# Editing a nanobody against O-acetylhomoserine-lyase

Our target is a bacterial O-acetylhomoserine-lyase protein: MSIITEDSRIREILTQTRRVAVIGLSSNPDRASYGVAEALQSEGFDIVPVNPNEDKVLGENAFPDLRHVTGMVDVVDVFRASEHVPQIVDACIERGVRTLWLQEGVIHHEAAQKAVDAGIEVVMDRCMLKEYRRLLG

Here is the starting nanobody, numbered sequentially, like the target: QVKLQESGGGLVQPGGSLRLSCASSVPLSSLSILGWYRQAPGKQRELVAGIFSEVVIYYADSVKGRFTISRDDAKNTVFLQMNSLTTEDTAVYYCNAGRSGDEDSERYWGQGTQVTVSS

Folding the sequences together gives this model.
């Protein structure tokens, strides 16, 4: 298995996705995480904010980390610096997350391969909203 | 290592228009955040308009319907078209960019261009 780059696979992931945990989702409008998450929410995705520094974002209660998130999560969407990806992968493996989505500029090949080896579908260095609009929009 | 250079500022009468330009030293496709900020005398710098991940457009309420942010990827240039200007739009306007949209991402700033709206 390898990092997912084929449009057909990305389209399938997006079509099957309902609930998205967004790690690093900021309430600050000058951060891409807020605008991207808001737009995904307007497209019908259920957004779960994950950020220890937030109480509520986009009308949704925030969780301090992935382990505290209640219910099924289809995609973990990451807006954190690449150095944080190894611990996020570990949490995804522990939780049995289906898809790990690393946003633009979030690149960690070793950690991504660890997630792939554990059976997690990984998309790296791509904007989930941009791919949604390109492939399904 | 990302250099931004604004131009197009100047003196304009109320009701007039200006177009600001921001030339980037790197392809715009490598930048997840592109924005225009402004700072009036004695005020905090504020986000006026932004393009995030190429597909999300933001405008401050005070400029909606009057200002348009756009980009020309072939020229590595971001624009701000400013119409129906008022004296409240007088400020130094700054171009801003970031490579990643995450909370940890470094931001790059231009030197600014003065816009003065006066009769």
């Amino acid at each position: 298995m390898s990092i997912i780059t084929e449009d057909s696979r990305i389209r399938e992931i997006l079509t099957q996705t309902r609930r998205v945990a967004v790690i690093g989702l900021s309430s600050n409008p000058d951060r891409a995480s807020y605008g991207v998450a808001e737009a995904l929410q307007s497209e019908g995705f259920d957004i779960v904010p994950v950020n220890p520094n937030e109480d509520k974002v986009l009308g949704e209660n925030a969780f301090p980390d992935l382990r505290h998130v209640t219910g099924m999560v289809d995609v973990v969407d990451v807006f954190r610096a690449s150095e944080h990806v190894p611990q996020i992968v570990d949490a995804c493996i522990e939780r049995g997350v289906r898809t790990l989505w690393l946003q633009e500029g979030v690149i960690h090949h070793e950690a991504a391969q660890k997630a792939v080896d554990a059976g997690i579908e990984v998309v790296m260095d791509r904007c989930m909203l941009k791919e949604y609009r390109r492939l399904l929009g | 290592q990302v250099k931004l250079q604004e131009s197009g500022g100047g003196l304009v009468q109320p009701g007039g228009s200006l177009r600001l330009s921001c030339a980037s030293s790197v392809p715009l496709s490598s930048l997840s955040i592109l924005g225009w900020y402004r700072q009036a005398p004695g005020k905090q710098r504020e986000l006026v308009a932004g393009i995030f991940s190429e597909v999300v457009i933001y405008y401050a309420d005070s400029v909606k319907g009057r200002f348009t942010i756009s980009r020309d990827d072939a020229k590595n240039t971001v624009f701000l078209q400013m119409n129906s200007l008022t004296t409240e739009d007088t400020a130094v306007y700054y171009c801003n960019a970031g490579r990643s949209g995450d909370e940890d991402s470094e931001r790059y700033w231009g030197q600014g261009t003065q816009v003065t709206v006066s009769s």

Every structure and binding effect we discuss is a computational prediction, with no experimental measurement behind it.

## 1. F52->Y/Y58->R

We begin in the nanobody's CDR2, where F52 rests against target D30 and A32, and Y58 grazes target P29. With F52->Y/Y58->R, predicted affinity decreases. Tyrosine adds contact with target R31 and arginine pairs with target E38, but binder E54 and V56 lose packing against target K130 and V36, which may outweigh the gains.

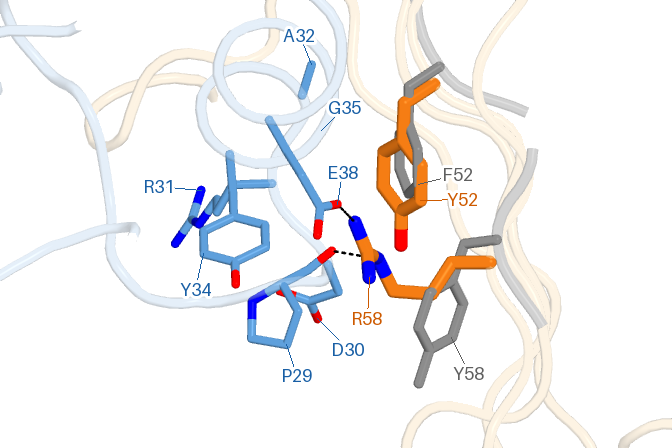
F52->Y/Y58->R near target P29, D30, R31 and E38, with old side chains gray, new ones orange and target residues blue. These views use one predicted model apiece and draw its polar contacts as dashes; only those that persist from model to model count as bonds in the text.

## 2. S53->A/Y58->R

Back on the starting sequence, we pair Y58->R with S53->A, replacing a serine that hydrogen-bonds to target E104 and touches C127. This design ranks worse. The model cannot place it reliably, so we have no contacts to interpret.

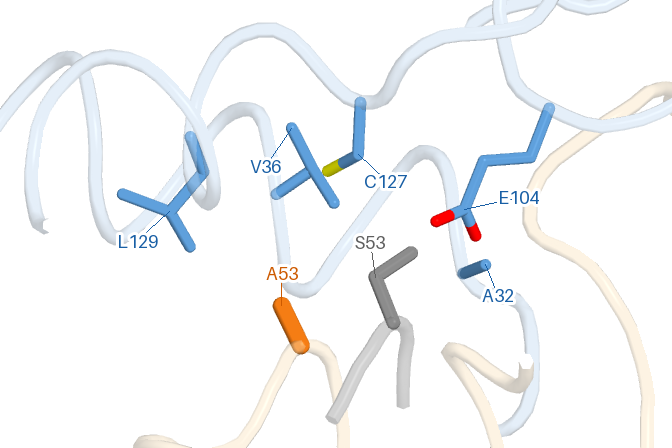
S53->A beside target E104 and C127.

## 3. R107->D

In CDR3, R107 bonds to target D30 through both backbone and side chain, while lying near the positive R31. Reversing its charge is predicted to impair binding severely. No dependable pose emerges; losing the D30 salt bridge may be costly in this setting.

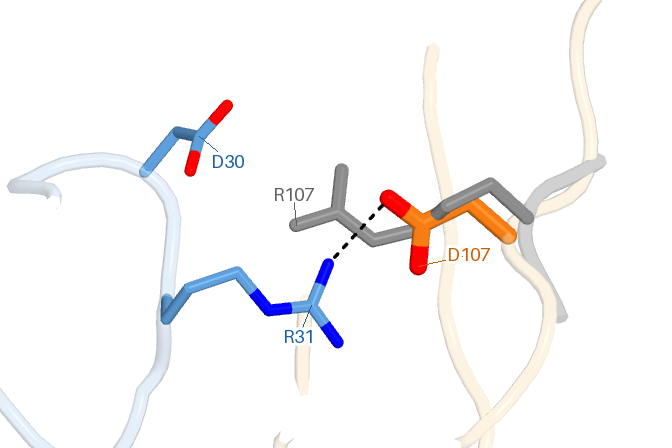
R107->D beside target D30 and R31.

## 4. Y58->R

Now take Y58->R alone, where tyrosine only brushes target P29. By the model, binding becomes less likely. Yet arginine hydrogen-bonds to the P29 backbone, lies against target Y34 and forms a salt bridge with E38. These attractive contacts do not explain the result.

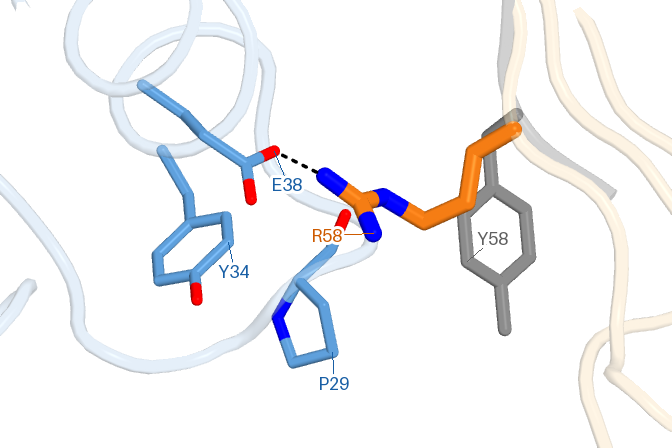
Y58->R among target P29, Y34 and E38.

## 5. S53->A

By itself, S53->A removes the hydroxyl that bonds to target E104, beside C127. The edit is predicted to destabilize the complex. Alanine hardly reaches either residue, and CDR3 loses hydrogen bonds to target R31 and A81. Probably alanine offers too little packing to replace serine's bond.

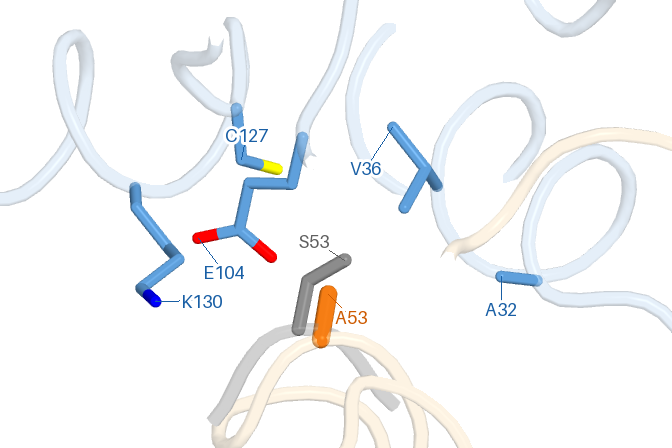
S53->A among target V36, E104, C127 and K130.

## 6. S53->N

What about asparagine in that same spot by target E104 and C127? Predicted affinity holds roughly steady. N53 preserves both contacts, suggesting that its amide can stand in for the hydroxyl. The working design keeps serine.

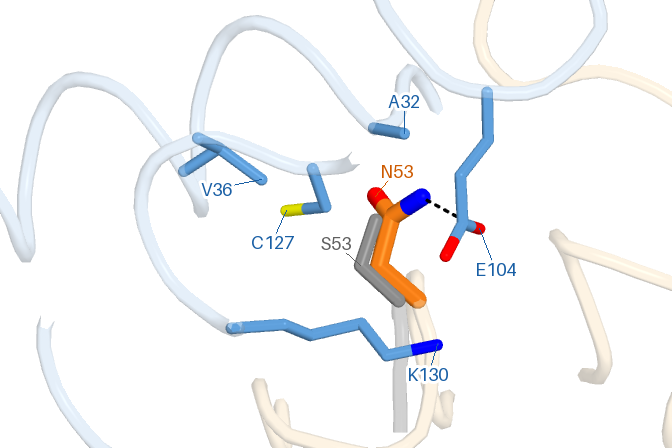
S53->N beside target E104 and C127.

## 7. D102->F

In CDR3, D102 sits against target F79 and R80, and its backbone bonds to R31. With phenylalanine here, the design ranks worse. The ring extends the packing to target A81 and V106, but binder S32 and S53 lose their hydrogen bonds to target E104. Accommodating it may disturb the other loops.

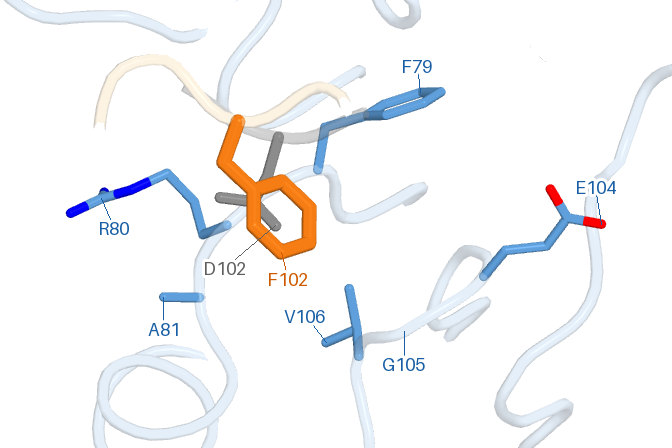
D102->F among target F79, R80, A81 and V106.

## 8. V55->T

V55, in CDR2, nestles against L129 and K130 on a target helix, its backbone bonded to R133. Threonine, similarly shaped but polar, lowers predicted affinity. It adds a hydrogen bond to R133 but gives up the K130 packing, so this spot seems to prefer a nonpolar side chain.

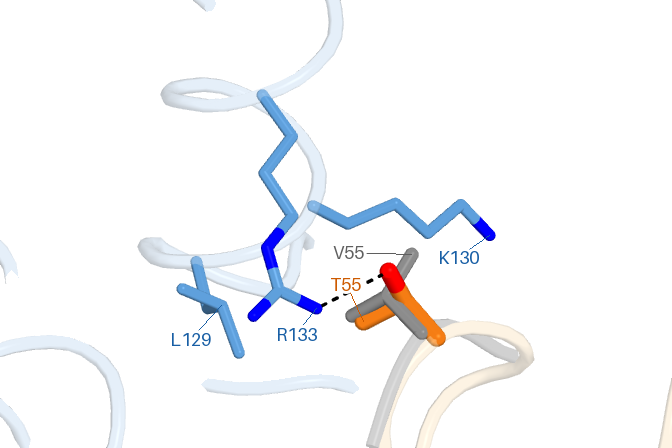
V55->T beside target L129, K130 and R133.

## 9. F52->G/R107->E

Here we remove the ring that covers target D30 and A32, and reverse the charge that pairs with D30. The design ranks far worse. It has no trustworthy pose, perhaps because both edits weaken the hold around D30, though we cannot separate their effects.

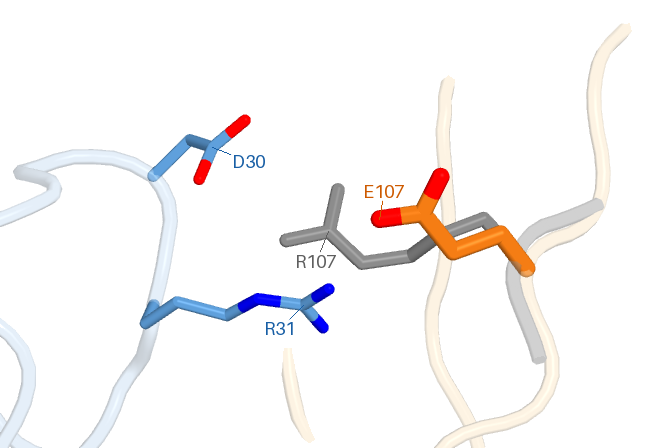
R107->E, overlaid on the earlier pose, near target D30 and R31.

## 10. D102->R

We return to binder D102, against target F79 and R80, and try arginine. Predicted affinity increases greatly, and this becomes the working design. R102 lies along target A81, G105 and V106 and hydrogen-bonds to the G105 backbone. Meanwhile, binder E103 takes over from binder D104 in bonding to target R80 and A81. The gain may come from this rearrangement, with a flexible chain fitting where a rigid ring is awkward.

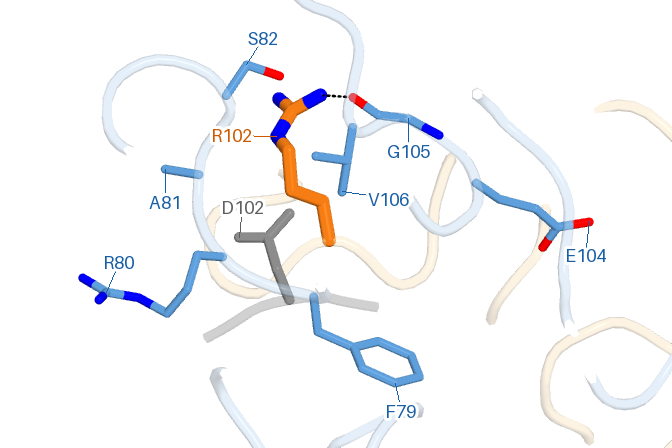
D102->R among target R80, A81, G105 and V106.

## 11. D104->Y

With R102 carried forward, binder D104 simply leans on target A81. Tyrosine in its place is predicted to destabilize the complex badly. The pose is uncertain, so we can only suspect that the loop needs the acid or cannot house the ring.

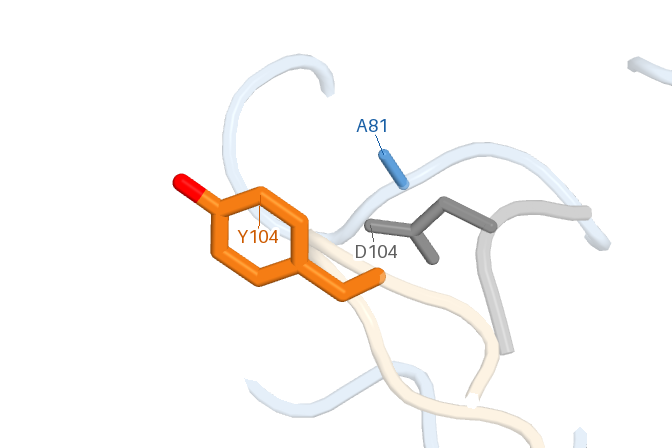
D104->Y, overlaid on the earlier pose, near target A81.

## 12. S100->R

S100, also in CDR3, makes glancing contact with target E104 and G105. Arginine makes binding far less likely, by the model. Despite the nearby acid, no convincing pose appears; there may be too little room for so long a side chain.

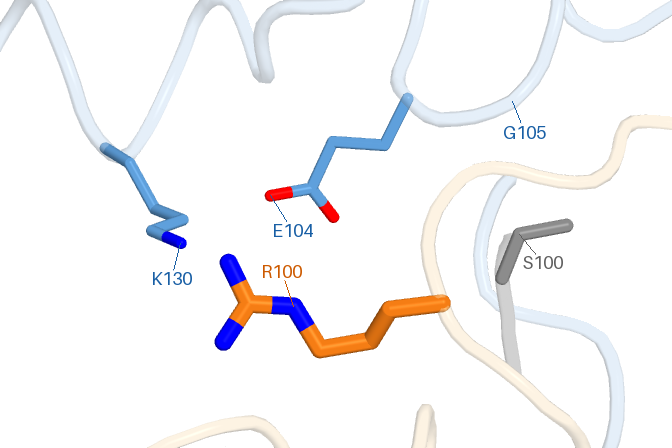
S100->R, overlaid on the earlier pose, near target E104, G105 and K130.

## 13. F52->L/D104->L

Leucines now replace F52, over target D30 and A32, and D104, against target A81. Predicted affinity decreases sharply. The nanobody sits differently, with L52 against target L129, K130 and R133, and L104 lacking a consistent partner. Either original residue, or both, may help set the orientation.

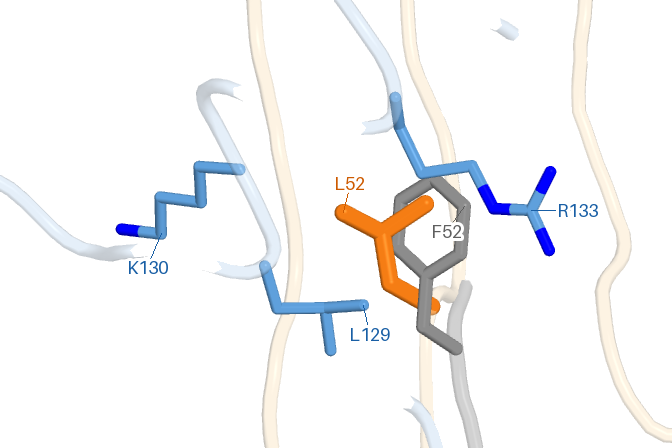
F52->L near target L129, K130 and R133, with the old binder overlaid on the new pose.

## 14. S100->G

Suppose we remove the side chain of S100, which only skims target E104 and G105. This design ranks far worse. Glycine keeps those faint contacts, but binder E103 loses its hold on target A81. Serine may help shape CDR3 in a way that neither flexible glycine nor bulky arginine can.

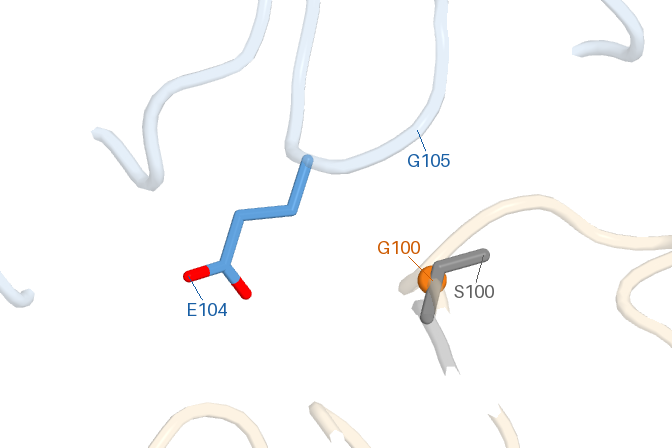
S100->G beside target E104 and G105.

## 15. R107->E

In the working design, R107 hydrogen-bonds to the backbone of target D30 and remains near R31. Glutamate leaves predicted affinity about unchanged, and we keep arginine. E107 scarcely meets R31, while binder Y58, S100 and R102 gain hydrogen bonds to target D30, E104 and S82, respectively. Why the contrast with design 3? The acid differs, and there is now no D30 salt bridge to lose, which may make reversal tolerable.

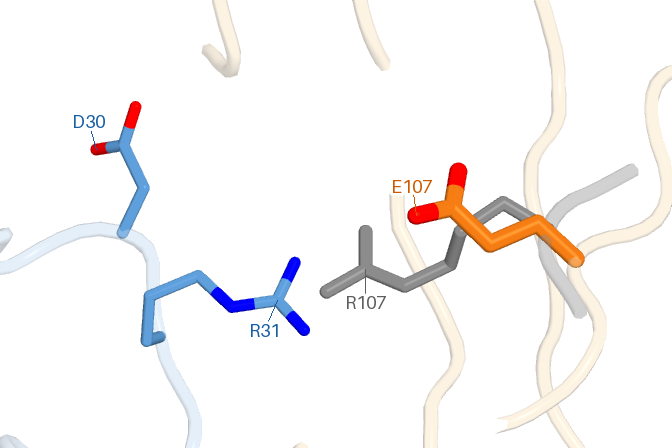
R107->E beside target D30 and R31.

## 16. S53->R/D104->N

Next we enlarge S53, which bonds to target E104, and neutralize binder D104, beside target A81. Together, the edits are predicted to impair binding greatly. Without a reliable pose, crowding at 53 and loss of charge at 104 both remain possible causes.

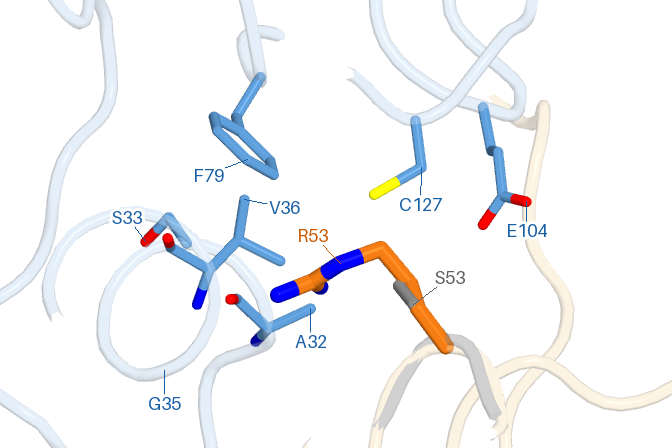
S53->R, overlaid on the earlier pose, near target V36, E104 and C127.

## 17. S53->L/R102->A

Leucine replaces the serine bonded to target E104, and alanine replaces the arginine along target A81, G105 and V106. The pair is predicted to improve binding, and we keep both edits. L53 fits against target E104 and C127, while A102 touches target R80. Binder F52 gains contact with target R31, and S100 bonds to the target E104 backbone, though binder E103 releases target R80 and A81. Leucine's packing may supply what alanine lacks at 53, or CDR3 may settle more comfortably; neither edit is tested alone.

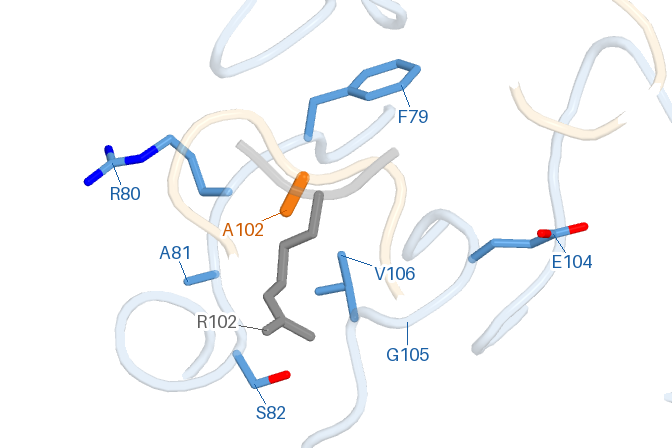
R102->A among target R80, A81, G105 and V106.

## What the predictions favor

The best design overall carries S53->L/D102->A relative to the start, and ranks far better than it: QVKLQESGGGLVQPGGSLRLSCASSVPLSSLSILGWYRQAPGKQRELVAGIFLEVVIYYADSVKGRFTISRDDAKNTVFLQMNSLTTEDTAVYYCNAGRSGAEDSERYWGQGTQVTVSS

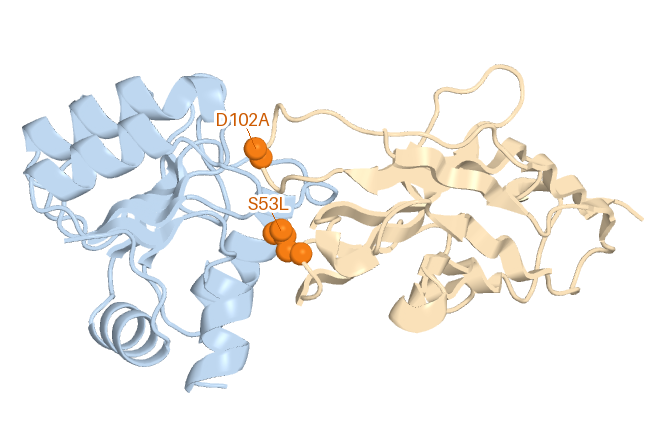
The final complex, with target pale blue, binder pale orange and the side chains from S53->L/D102->A as orange spheres.

CDR2 and CDR3 carry most of the modelled interface. In CDR2, the predictions favor phenylalanine at 52 over target D30 to A32, and nonpolar valine at 55 against target L129 and K130. Binder E54 and V56, never edited, add a salt bridge and packing. Position 53 appears to need either a hydrogen bond to target E104 or enough bulk to pack there, as leucine does when paired with A102.

In CDR3, they favor serine at 100 and retaining the acids at 103 and 104, which end up paired with target R31 and R80. At 102, they prefer arginine, or alanine alongside L53, to aspartate or phenylalanine. The need for arginine at 107 seems to depend on the surrounding design.

The predictions argue against alanine at 53, threonine at 55, arginine at 58, glycine or arginine at 100, and tyrosine at 104. As position 58 shows, extra contacts alone need not raise predicted affinity.